# A minibinder against a TIGR03067 domain-containing protein

A phenylalanine on a β-strand is the landmark of this site on the target, a TIGR03067 domain-containing protein from Opitutaceae. Its ring belongs to a stretch of nonpolar surface bordered by charged side chains. The binder is a helical miniprotein of 64 residues.

Target sequence: MEKNHPLPEIEGNWQVIRAELGGQPMPADAAEHVELRFSAQNYEVRFGAEATDEGTYQIDQKAPFLEIAMTGMKGVNEGKTIPGILQLKGDRLRICYALETEQAPSDFSAPAGTLNYLASYRRKP

Starting binder: MSELERAVAEALEEAERHLDEFDEPTRRFLEAARSSLESGEATPRQLGALAMFLKPINYARRNR

A model of the two together, with the target as the first chain:
């Protein structure tokens, strides 16, 4: 039997709607090819049919935001644990990652001068 | 040169061969990425972040 999942609603496939990194937006036609899958305790990031980042995730129920830690096992983030915050409402998900620090971001922003990655997703059918 | 740095360099070189196919915001991102890579000071986390953007940029172009 699966152990308690603090946010089982996050499981599924998520299509990036918008992303930015340190104030630089991802081009819309590139974003439409980026998908994020959560399944059990694993995540997978794909560009079209190609998996490019895979690993595990853990969610902590903290205030004021839920925190997520993604630990890369294969791909561009292999060997790294990336802290973030998230917000899930129905079929919409936002995640803000701090790619350079060990502490999760304090808000859902990715301003210039940071290495914060803010992504908004819609659940795929 | 690390494997990650080499992968970022290759992805950036591919995008740069096709600059005329990108809009201005994308070209500005590519210029910033080139500057960061050439600085020699990009950390593994910074290189990973660059790859997270470069790979889908190249994928989208190839699949137009």
């Amino acid at each position: 039997m699966e152990k308690n999942h603090p946010l089982p609603e996050i499981e599924g496939n998520w299509q990036v709607i918008r992303a930015e990194l340190g104030g630089q937006p991802m081009p819309a036609d590139a974003a439409e090819h980026v998908e994020l899958r959560f399944s059990a305790q694993n995540y997978e990031v794909r560009f079209g049919a190609e998996a490019t980042d895979e690993g595990t995730y853990q969610i902590d129920q903290k205030a004021p935001f839920l925190e997520i830690a993604m630990t890369g096992m294969k791909g561009v983030n292999e060997g790294k644990t990336i802290p973030g915050i998230l917000q899930l409402k129905g079929d919409r998900l936002r995640i803000c990652y701090a790619l350079e620090t060990e502490q999760a971001p304090s808000d859902f922003s990715a301003p210039a001068g940071t290495l914060n990655y803010l992504a908004s997703y819609r659940r795929k059918p | 040169m690390s494997e990650l740095e080499r992968a970022v360099a290759e992805a950036l070189e591919e995008a740069e061969r096709h600059l005329d196919e990108f809009d201005e915001p994308t070209r500005r991102f590519l210029e910033a990425a080139r500057s960061s890579l050439e600085s020699g000071e990009a950390t593994p986390r910074q290189l990973g972040a660059l790859a997270m953007f470069l790979k889908p940029i190249n994928y989208a172009r190839r699949n137009r």

All structures and outcomes here are computed predictions, not measurements, and real binding may differ.

At the start, binder helix 3 supplies most of the interface. Its early turns meet target Lys80, Leu99 and Glu100, its middle covers target Leu21, Met26 and Tyr117, and its later turns reach the landmark, target Phe47. Every mutation below is in the binder and is made on the best design so far.

## p.Gln46Glu

Predicted affinity with p.Gln46Glu is about level with that of the starting design. Both side chains rest against target Leu115 from helix 3, but glutamate also brings a negative charge near target Glu100. The preserved contact may matter more than the repulsion. Gln46 stays.

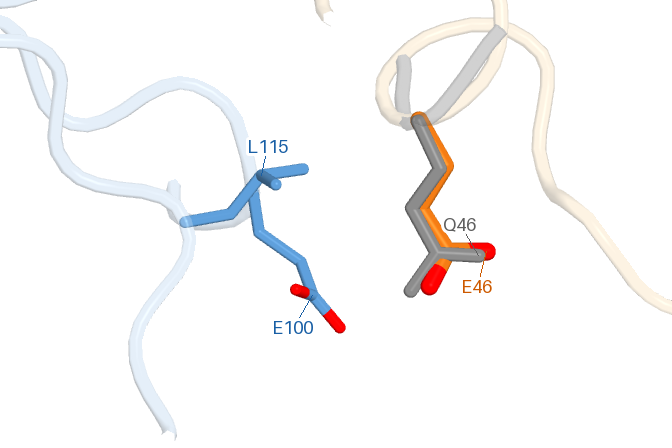
The p.Gln46Glu site, with the old side chain in gray, the new one in orange, and target Glu100 and Leu115 in blue. These views use one predicted model apiece and draw its polar contacts as dashes; the text goes by what most predictions agree on, which may be fewer bonds.

## p.Gly48Ala

Versus the best design so far, p.Gly48Ala is predicted to bind better. Glycine in helix 3 only grazes target Val76, whereas alanine sets a methyl group against it. This nonpolar contact, along with alanine's greater preference for helices, plausibly explains the gain. The mutation is carried forward.

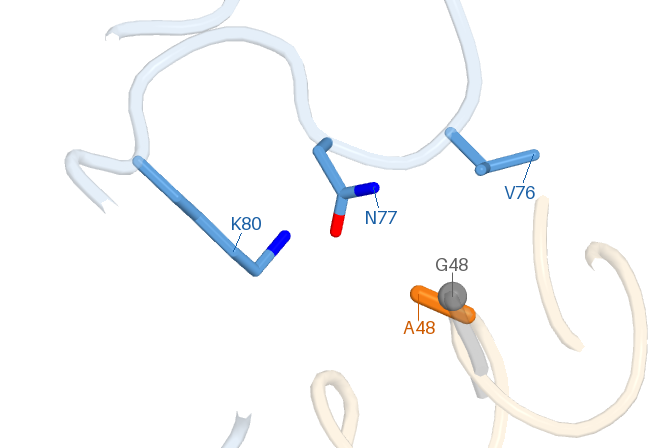
Binder p.Gly48Ala with target Val76, Asn77 and Lys80.

## p.Pro44Asp

According to the prediction, the p.Pro44Asp variant binds better than the best design so far. In that design, Pro44 has no stable partner on the target, while aspartate forms a salt bridge with target Lys80. A negative charge may also suit this position near the amino end of helix 3. Asp44 is kept alongside Ala48.

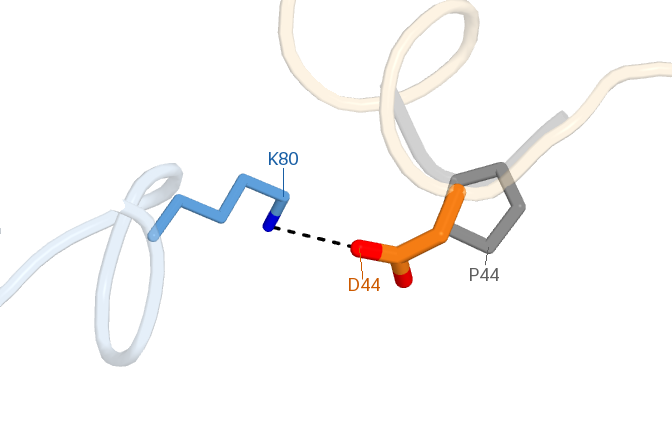
Binder p.Pro44Asp with target Lys80.

## p.Phe53His

For p.Phe53His, the computed result is a regression from the best design so far. Phe53, midway along helix 3, nestles among target Glu20, Leu21, Gln24, Pro25, Met26 and Tyr117. Histidine retains Leu21 and Met26 and hydrogen-bonds to the Gln24 backbone, but the smaller, more polar ring probably covers this patch less well. Phe53 stays.

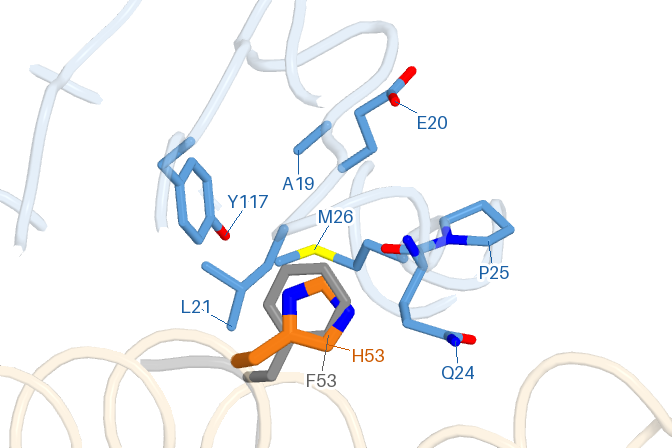
Binder p.Phe53His with target Leu21, Gln24, Met26 and Tyr117.

## p.Tyr59Gln

With p.Tyr59Gln, modelled binding is greatly diminished. Tyr59, late in helix 3, lies against target His33 and Phe47 and hydrogen-bonds to the Phe47 backbone. The glutamine variant cannot be placed reliably on the target, so its contacts are unknown, though loss of the aromatic ring is a likely cause. Tyr59 is retained.

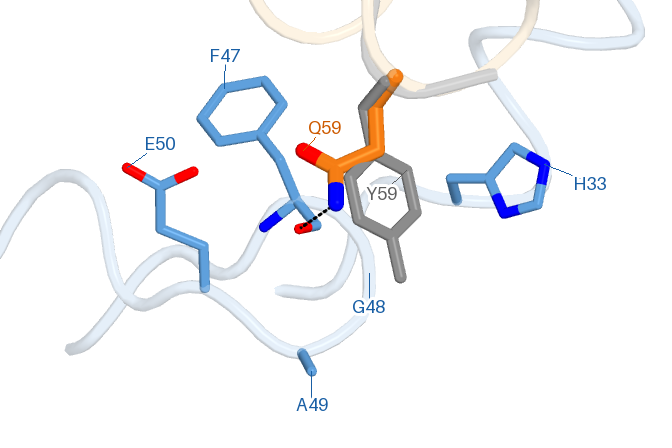
Binder p.Tyr59Gln with target His33, Phe47 and Gly48.

## p.Lys55Glu

The binder bearing p.Lys55Glu is predicted to underperform the best design so far. Either side chain touches target Phe47 from helix 3. Elsewhere, binder Leu4 loses target Val76 and binder Pro56 gains target Ala30. These contacts do not clearly explain the decline, although a negative charge may be unwelcome on this rather acidic site. Lys55 stays.

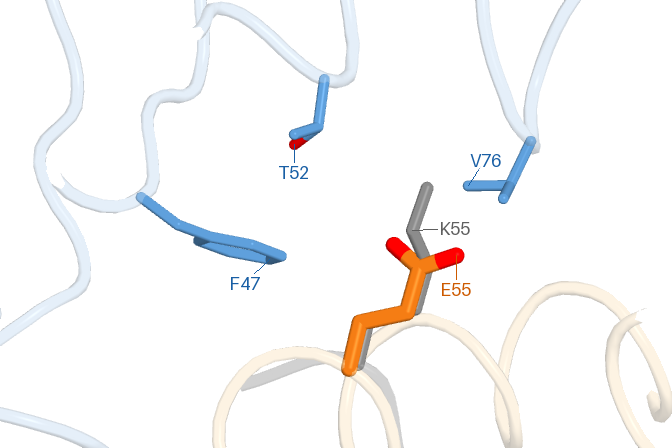
Binder p.Lys55Glu with target Phe47, Thr52 and Val76.

## p.Ala49Met and p.Lys55Trp

Predicted affinity with p.Ala49Met and p.Lys55Trp falls far below that of the best design so far. In helix 3, Met49 keeps target Leu21 but trades Leu115 for Leu99 and Tyr117, while Trp55 reaches beyond target Phe47 to Thr52 and Val76. The salt bridge from binder Asp44 to target Lys80 disappears. Added bulk may shift the helix, but neither mutation can be blamed alone, and both are dropped.

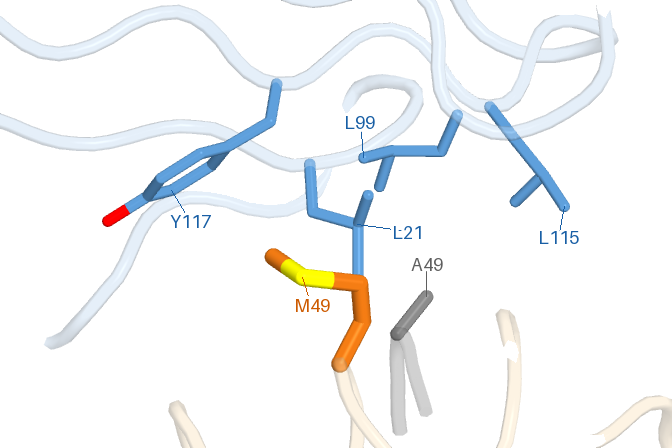
Binder p.Ala49Met with target Leu21, Leu99, Leu115 and Tyr117.

## p.Glu31Asp and p.Ala48Gly

Versus the best design so far, the variant with p.Glu31Asp and p.Ala48Gly is expected to bind far worse. Position 31 in helix 2 makes no lasting target contact with either side chain. Gly48 gives up the methyl group and only brushes target Val76 and Lys80. The earlier gain from alanine suggests that this reversal contributes, but aspartate could also weaken helix 2. Neither is kept.

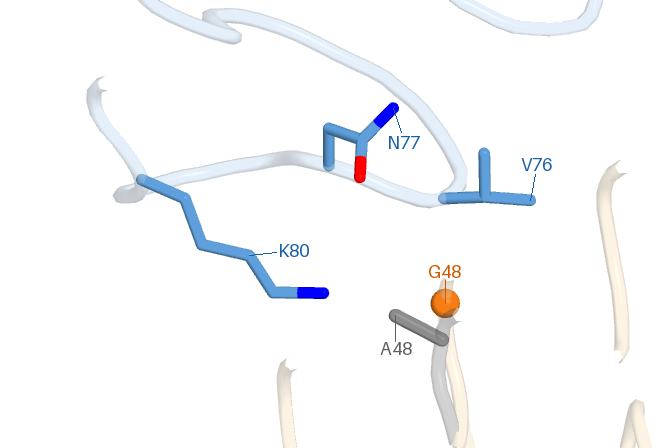
Binder p.Ala48Gly with target Val76, Asn77 and Lys80.

## p.Arg45Trp

According to the prediction, the p.Arg45Trp variant binds far worse than the best design so far. Arg45, early in helix 3, lies along target Lys80 and Glu100 and hydrogen-bonds to the backbone of target Leu99. Tryptophan adds contact with target Ile82 but loses that bond. The polar links from binder Asp44 to target Lys80 and from binder Gln46 to target Glu100 also vanish, suggesting that nonpolar bulk cannot replace this network. Arg45 stays.

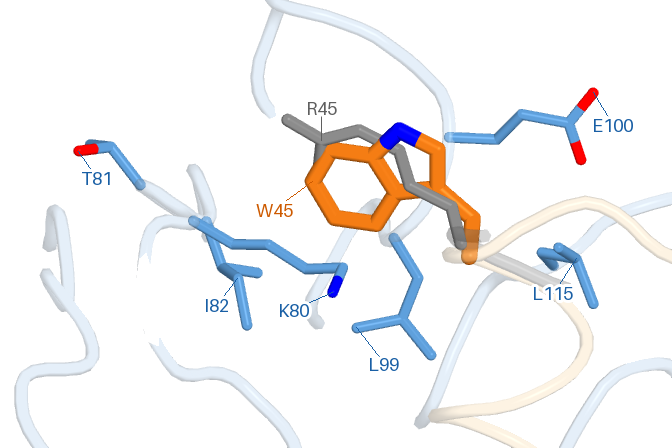
Binder p.Arg45Trp with target Lys80, Ile82, Leu99 and Glu100.

## p.Arg45His and p.Gln46Gly

For p.Arg45His with p.Gln46Gly, the computed result is a step down from the best design so far. His45 touches target Lys80 and Leu99 without arginine's hydrogen bond. Gly46 loses the bond to target Glu100 and scarcely reaches target Leu115. Lost polar contacts and a more flexible helix may both contribute. The pair is discarded.

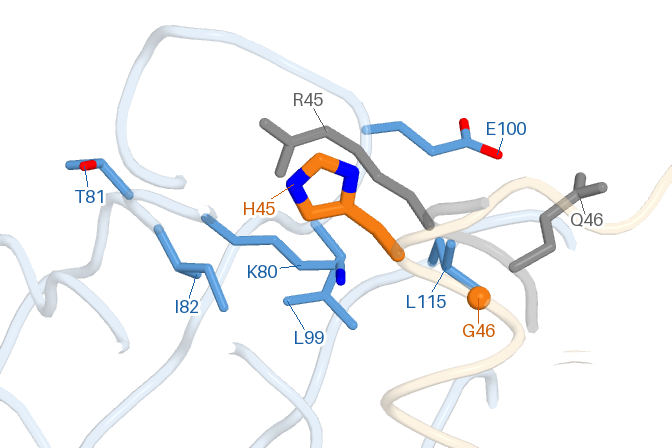
Binder p.Arg45His and p.Gln46Gly with target Lys80, Leu99, Glu100 and Leu115.

## p.Tyr59Arg

With p.Tyr59Arg, modelled binding is sharply reduced, and no dependable arrangement of the complex emerges. Arginine, like glutamine, can form hydrogen bonds but has no aromatic ring to lay against target His33 and Phe47. Together, the two variants suggest that the ring matters. Tyr59 remains.

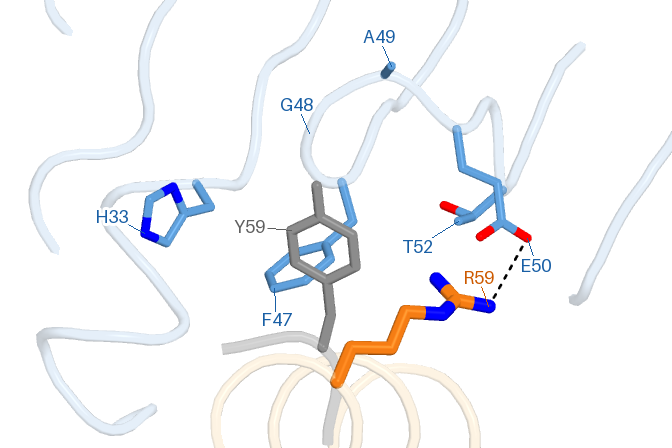
Binder p.Tyr59Arg with target His33, Phe47 and Glu50.

## p.Ala51Val and p.Pro56Gln

The binder bearing p.Ala51Val and p.Pro56Gln is predicted to fall far short of the best design so far. In helix 3, Ala51 meets target Val76, and Pro56 fits against target Met26, Val34 and Phe47. The variant has no trustworthy placement from which to read new contacts. Valine is less suited to helices and glutamine to a nonpolar patch, so either could be responsible. Both are dropped.

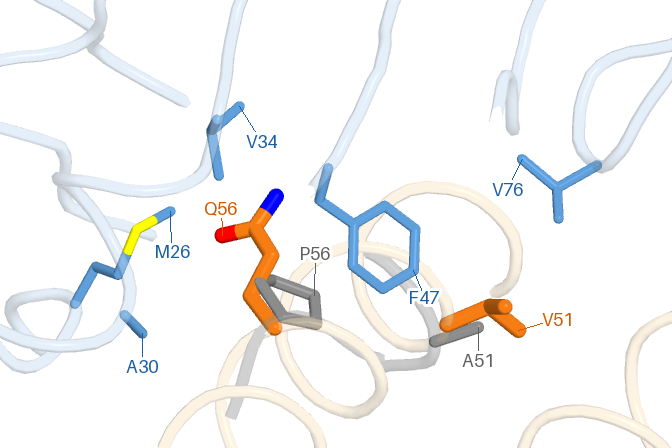
Binder p.Ala51Val and p.Pro56Gln with target Met26, Val34, Phe47 and Val76.

## p.Leu4Trp

Predicted affinity with p.Leu4Trp is much lower than that of the best design so far. Both side chains reach target Val76 from helix 1. With tryptophan, however, binder Asp44, Gln46 and Ala48 lose their respective links to target Lys80, Glu100 and Val76. The large ring may push the start of helix 3 out of position. Leu4 stays.

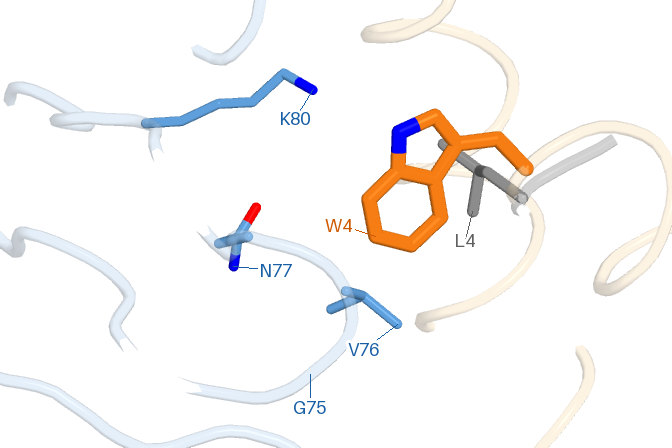
Binder p.Leu4Trp with target Gly75, Val76, Asn77 and Lys80.

## p.Pro25His and p.Phe53Tyr

Versus the best design so far, the variant with p.Pro25His and p.Phe53Tyr is expected to bind much more weakly. Binder Pro25 in helix 2 makes a backbone hydrogen bond to target Gln24, which histidine loses. Tyr53 hydrogen-bonds to the target backbone at Leu21, Gln24 and Met26, while binder Leu4 and Ala48 part from target Val76. The new bonds may not repay the cost of burying a hydroxyl group, but the effects of the mutations cannot be separated. Neither is kept.

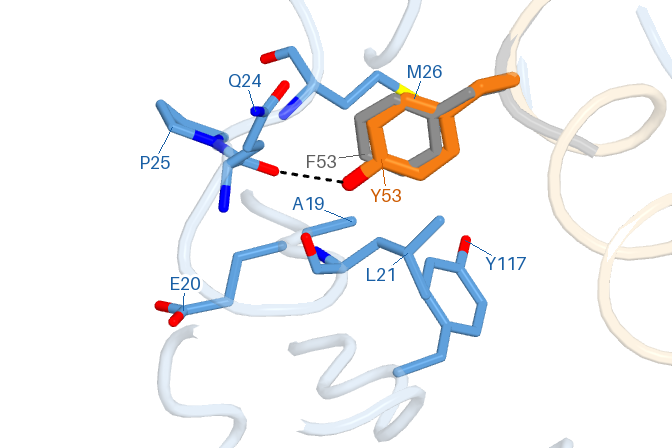
Binder p.Phe53Tyr with target Leu21, Gln24, Pro25, Met26 and Tyr117.

## p.Lys55Tyr and p.Pro56Phe

According to the prediction, the variant with p.Lys55Tyr and p.Pro56Phe binds far worse than the best design so far. Both original residues touch target Phe47, and Pro56 also meets target Met26 and Val34. Adjacent aromatic rings may overcrowd this area, though the complex is too uncertain to show it. The pair is discarded.

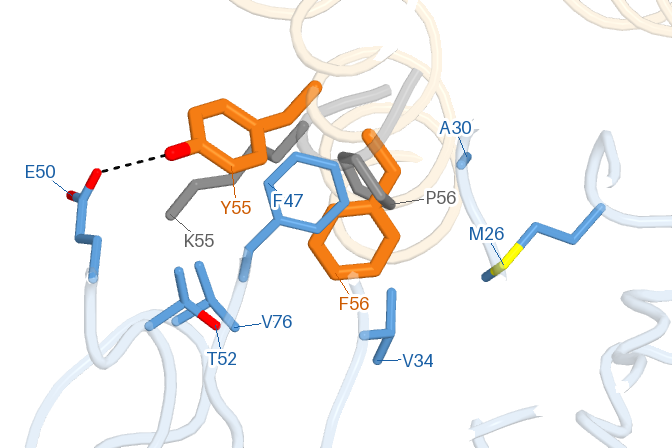
Binder p.Lys55Tyr and p.Pro56Phe with target Met26, Val34, Phe47 and Val76.

## p.Ala49Thr and p.Phe53Trp

For p.Ala49Thr with p.Phe53Trp, the computed result is a large regression from the best design so far. Binder Ala49 and Phe53 lie a helical turn apart and share target Leu21. A branched side chain and a larger ring might not fit there, but no reliable structure is available to check this. Both are dropped.

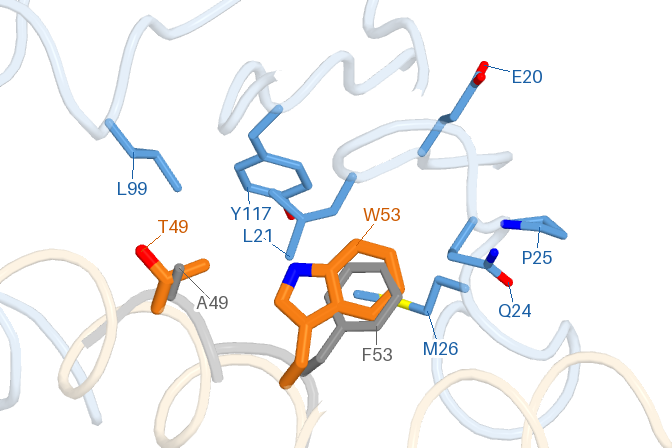
Binder p.Ala49Thr and p.Phe53Trp with target Leu21, Met26, Leu99 and Tyr117.

## p.Ala7Gln and p.Thr26Asp

With p.Ala7Gln and p.Thr26Asp, modelled binding is enhanced over the best design so far. Position 7 in helix 1, previously without a stable partner, now just grazes target Val76. Position 26 in helix 2 exchanges contact with target Pro27 for a hydrogen bond to target Gln24. Meanwhile, binder Ala48 loses target Val76, and binder Phe53 loses target Glu20 and Tyr117. The new bond may outweigh these losses, but neither mutation is tested alone. Both are carried forward.

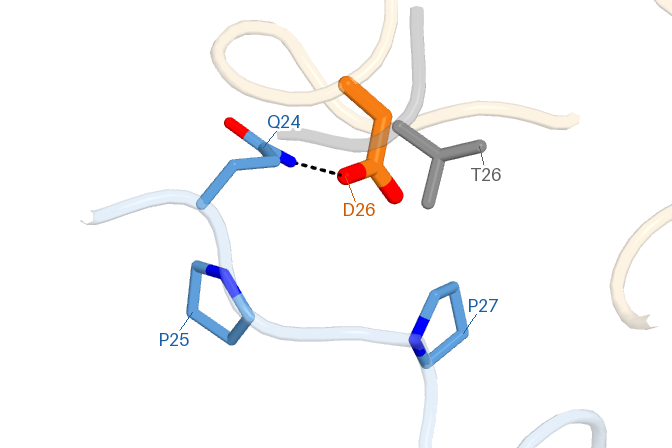
Binder p.Thr26Asp with target Gln24, Pro25 and Pro27.

## The resulting design

The best design overall carries p.Ala7Gln, p.Thr26Asp, p.Pro44Asp and p.Gly48Ala. It is predicted to bind far better than the starting design, and its interface is modelled with confidence.

Final binder: MSELERQVAEALEEAERHLDEFDEPDRRFLEAARSSLESGEATDRQLAALAMFLKPINYARRNR

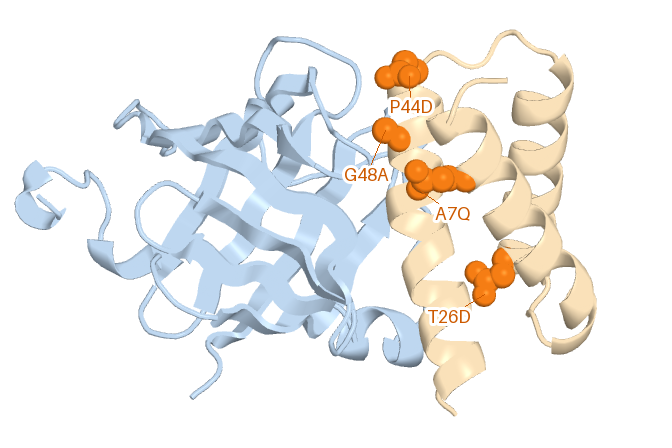
The whole final complex, with the target in pale blue, the binder in pale orange, and side chains that differ from the start as orange spheres.

## What this target wants from a binder

The predictions favor a closely fitting helix 3. On the binder, that means phenylalanine at 53 against target Leu21 and Met26, and tyrosine at 59 against target His33 and Phe47. Lysine is preferred to glutamate at 55, and alanine to glycine at 48. Compact residues at 49, 51 and 56 also appear suitable, although that evidence comes only from paired mutations.

Around this core, the predictions favor matched polar groups: binder Asp44 for target Lys80, binder Arg45 for the backbone of target Leu99, and possibly binder Asp26 for target Gln24. Binder position 46 accepts glutamine or glutamate, at least in the starting design.

The changes to avoid are removing the ring at binder position 59, putting histidine at 53, and adding large aromatics at 4 or 45, and perhaps at 55 or 56. Bulkier side chains can touch more of the target, yet here they repeatedly come with the loss of the salt bridge to target Lys80 and with weaker predicted binding.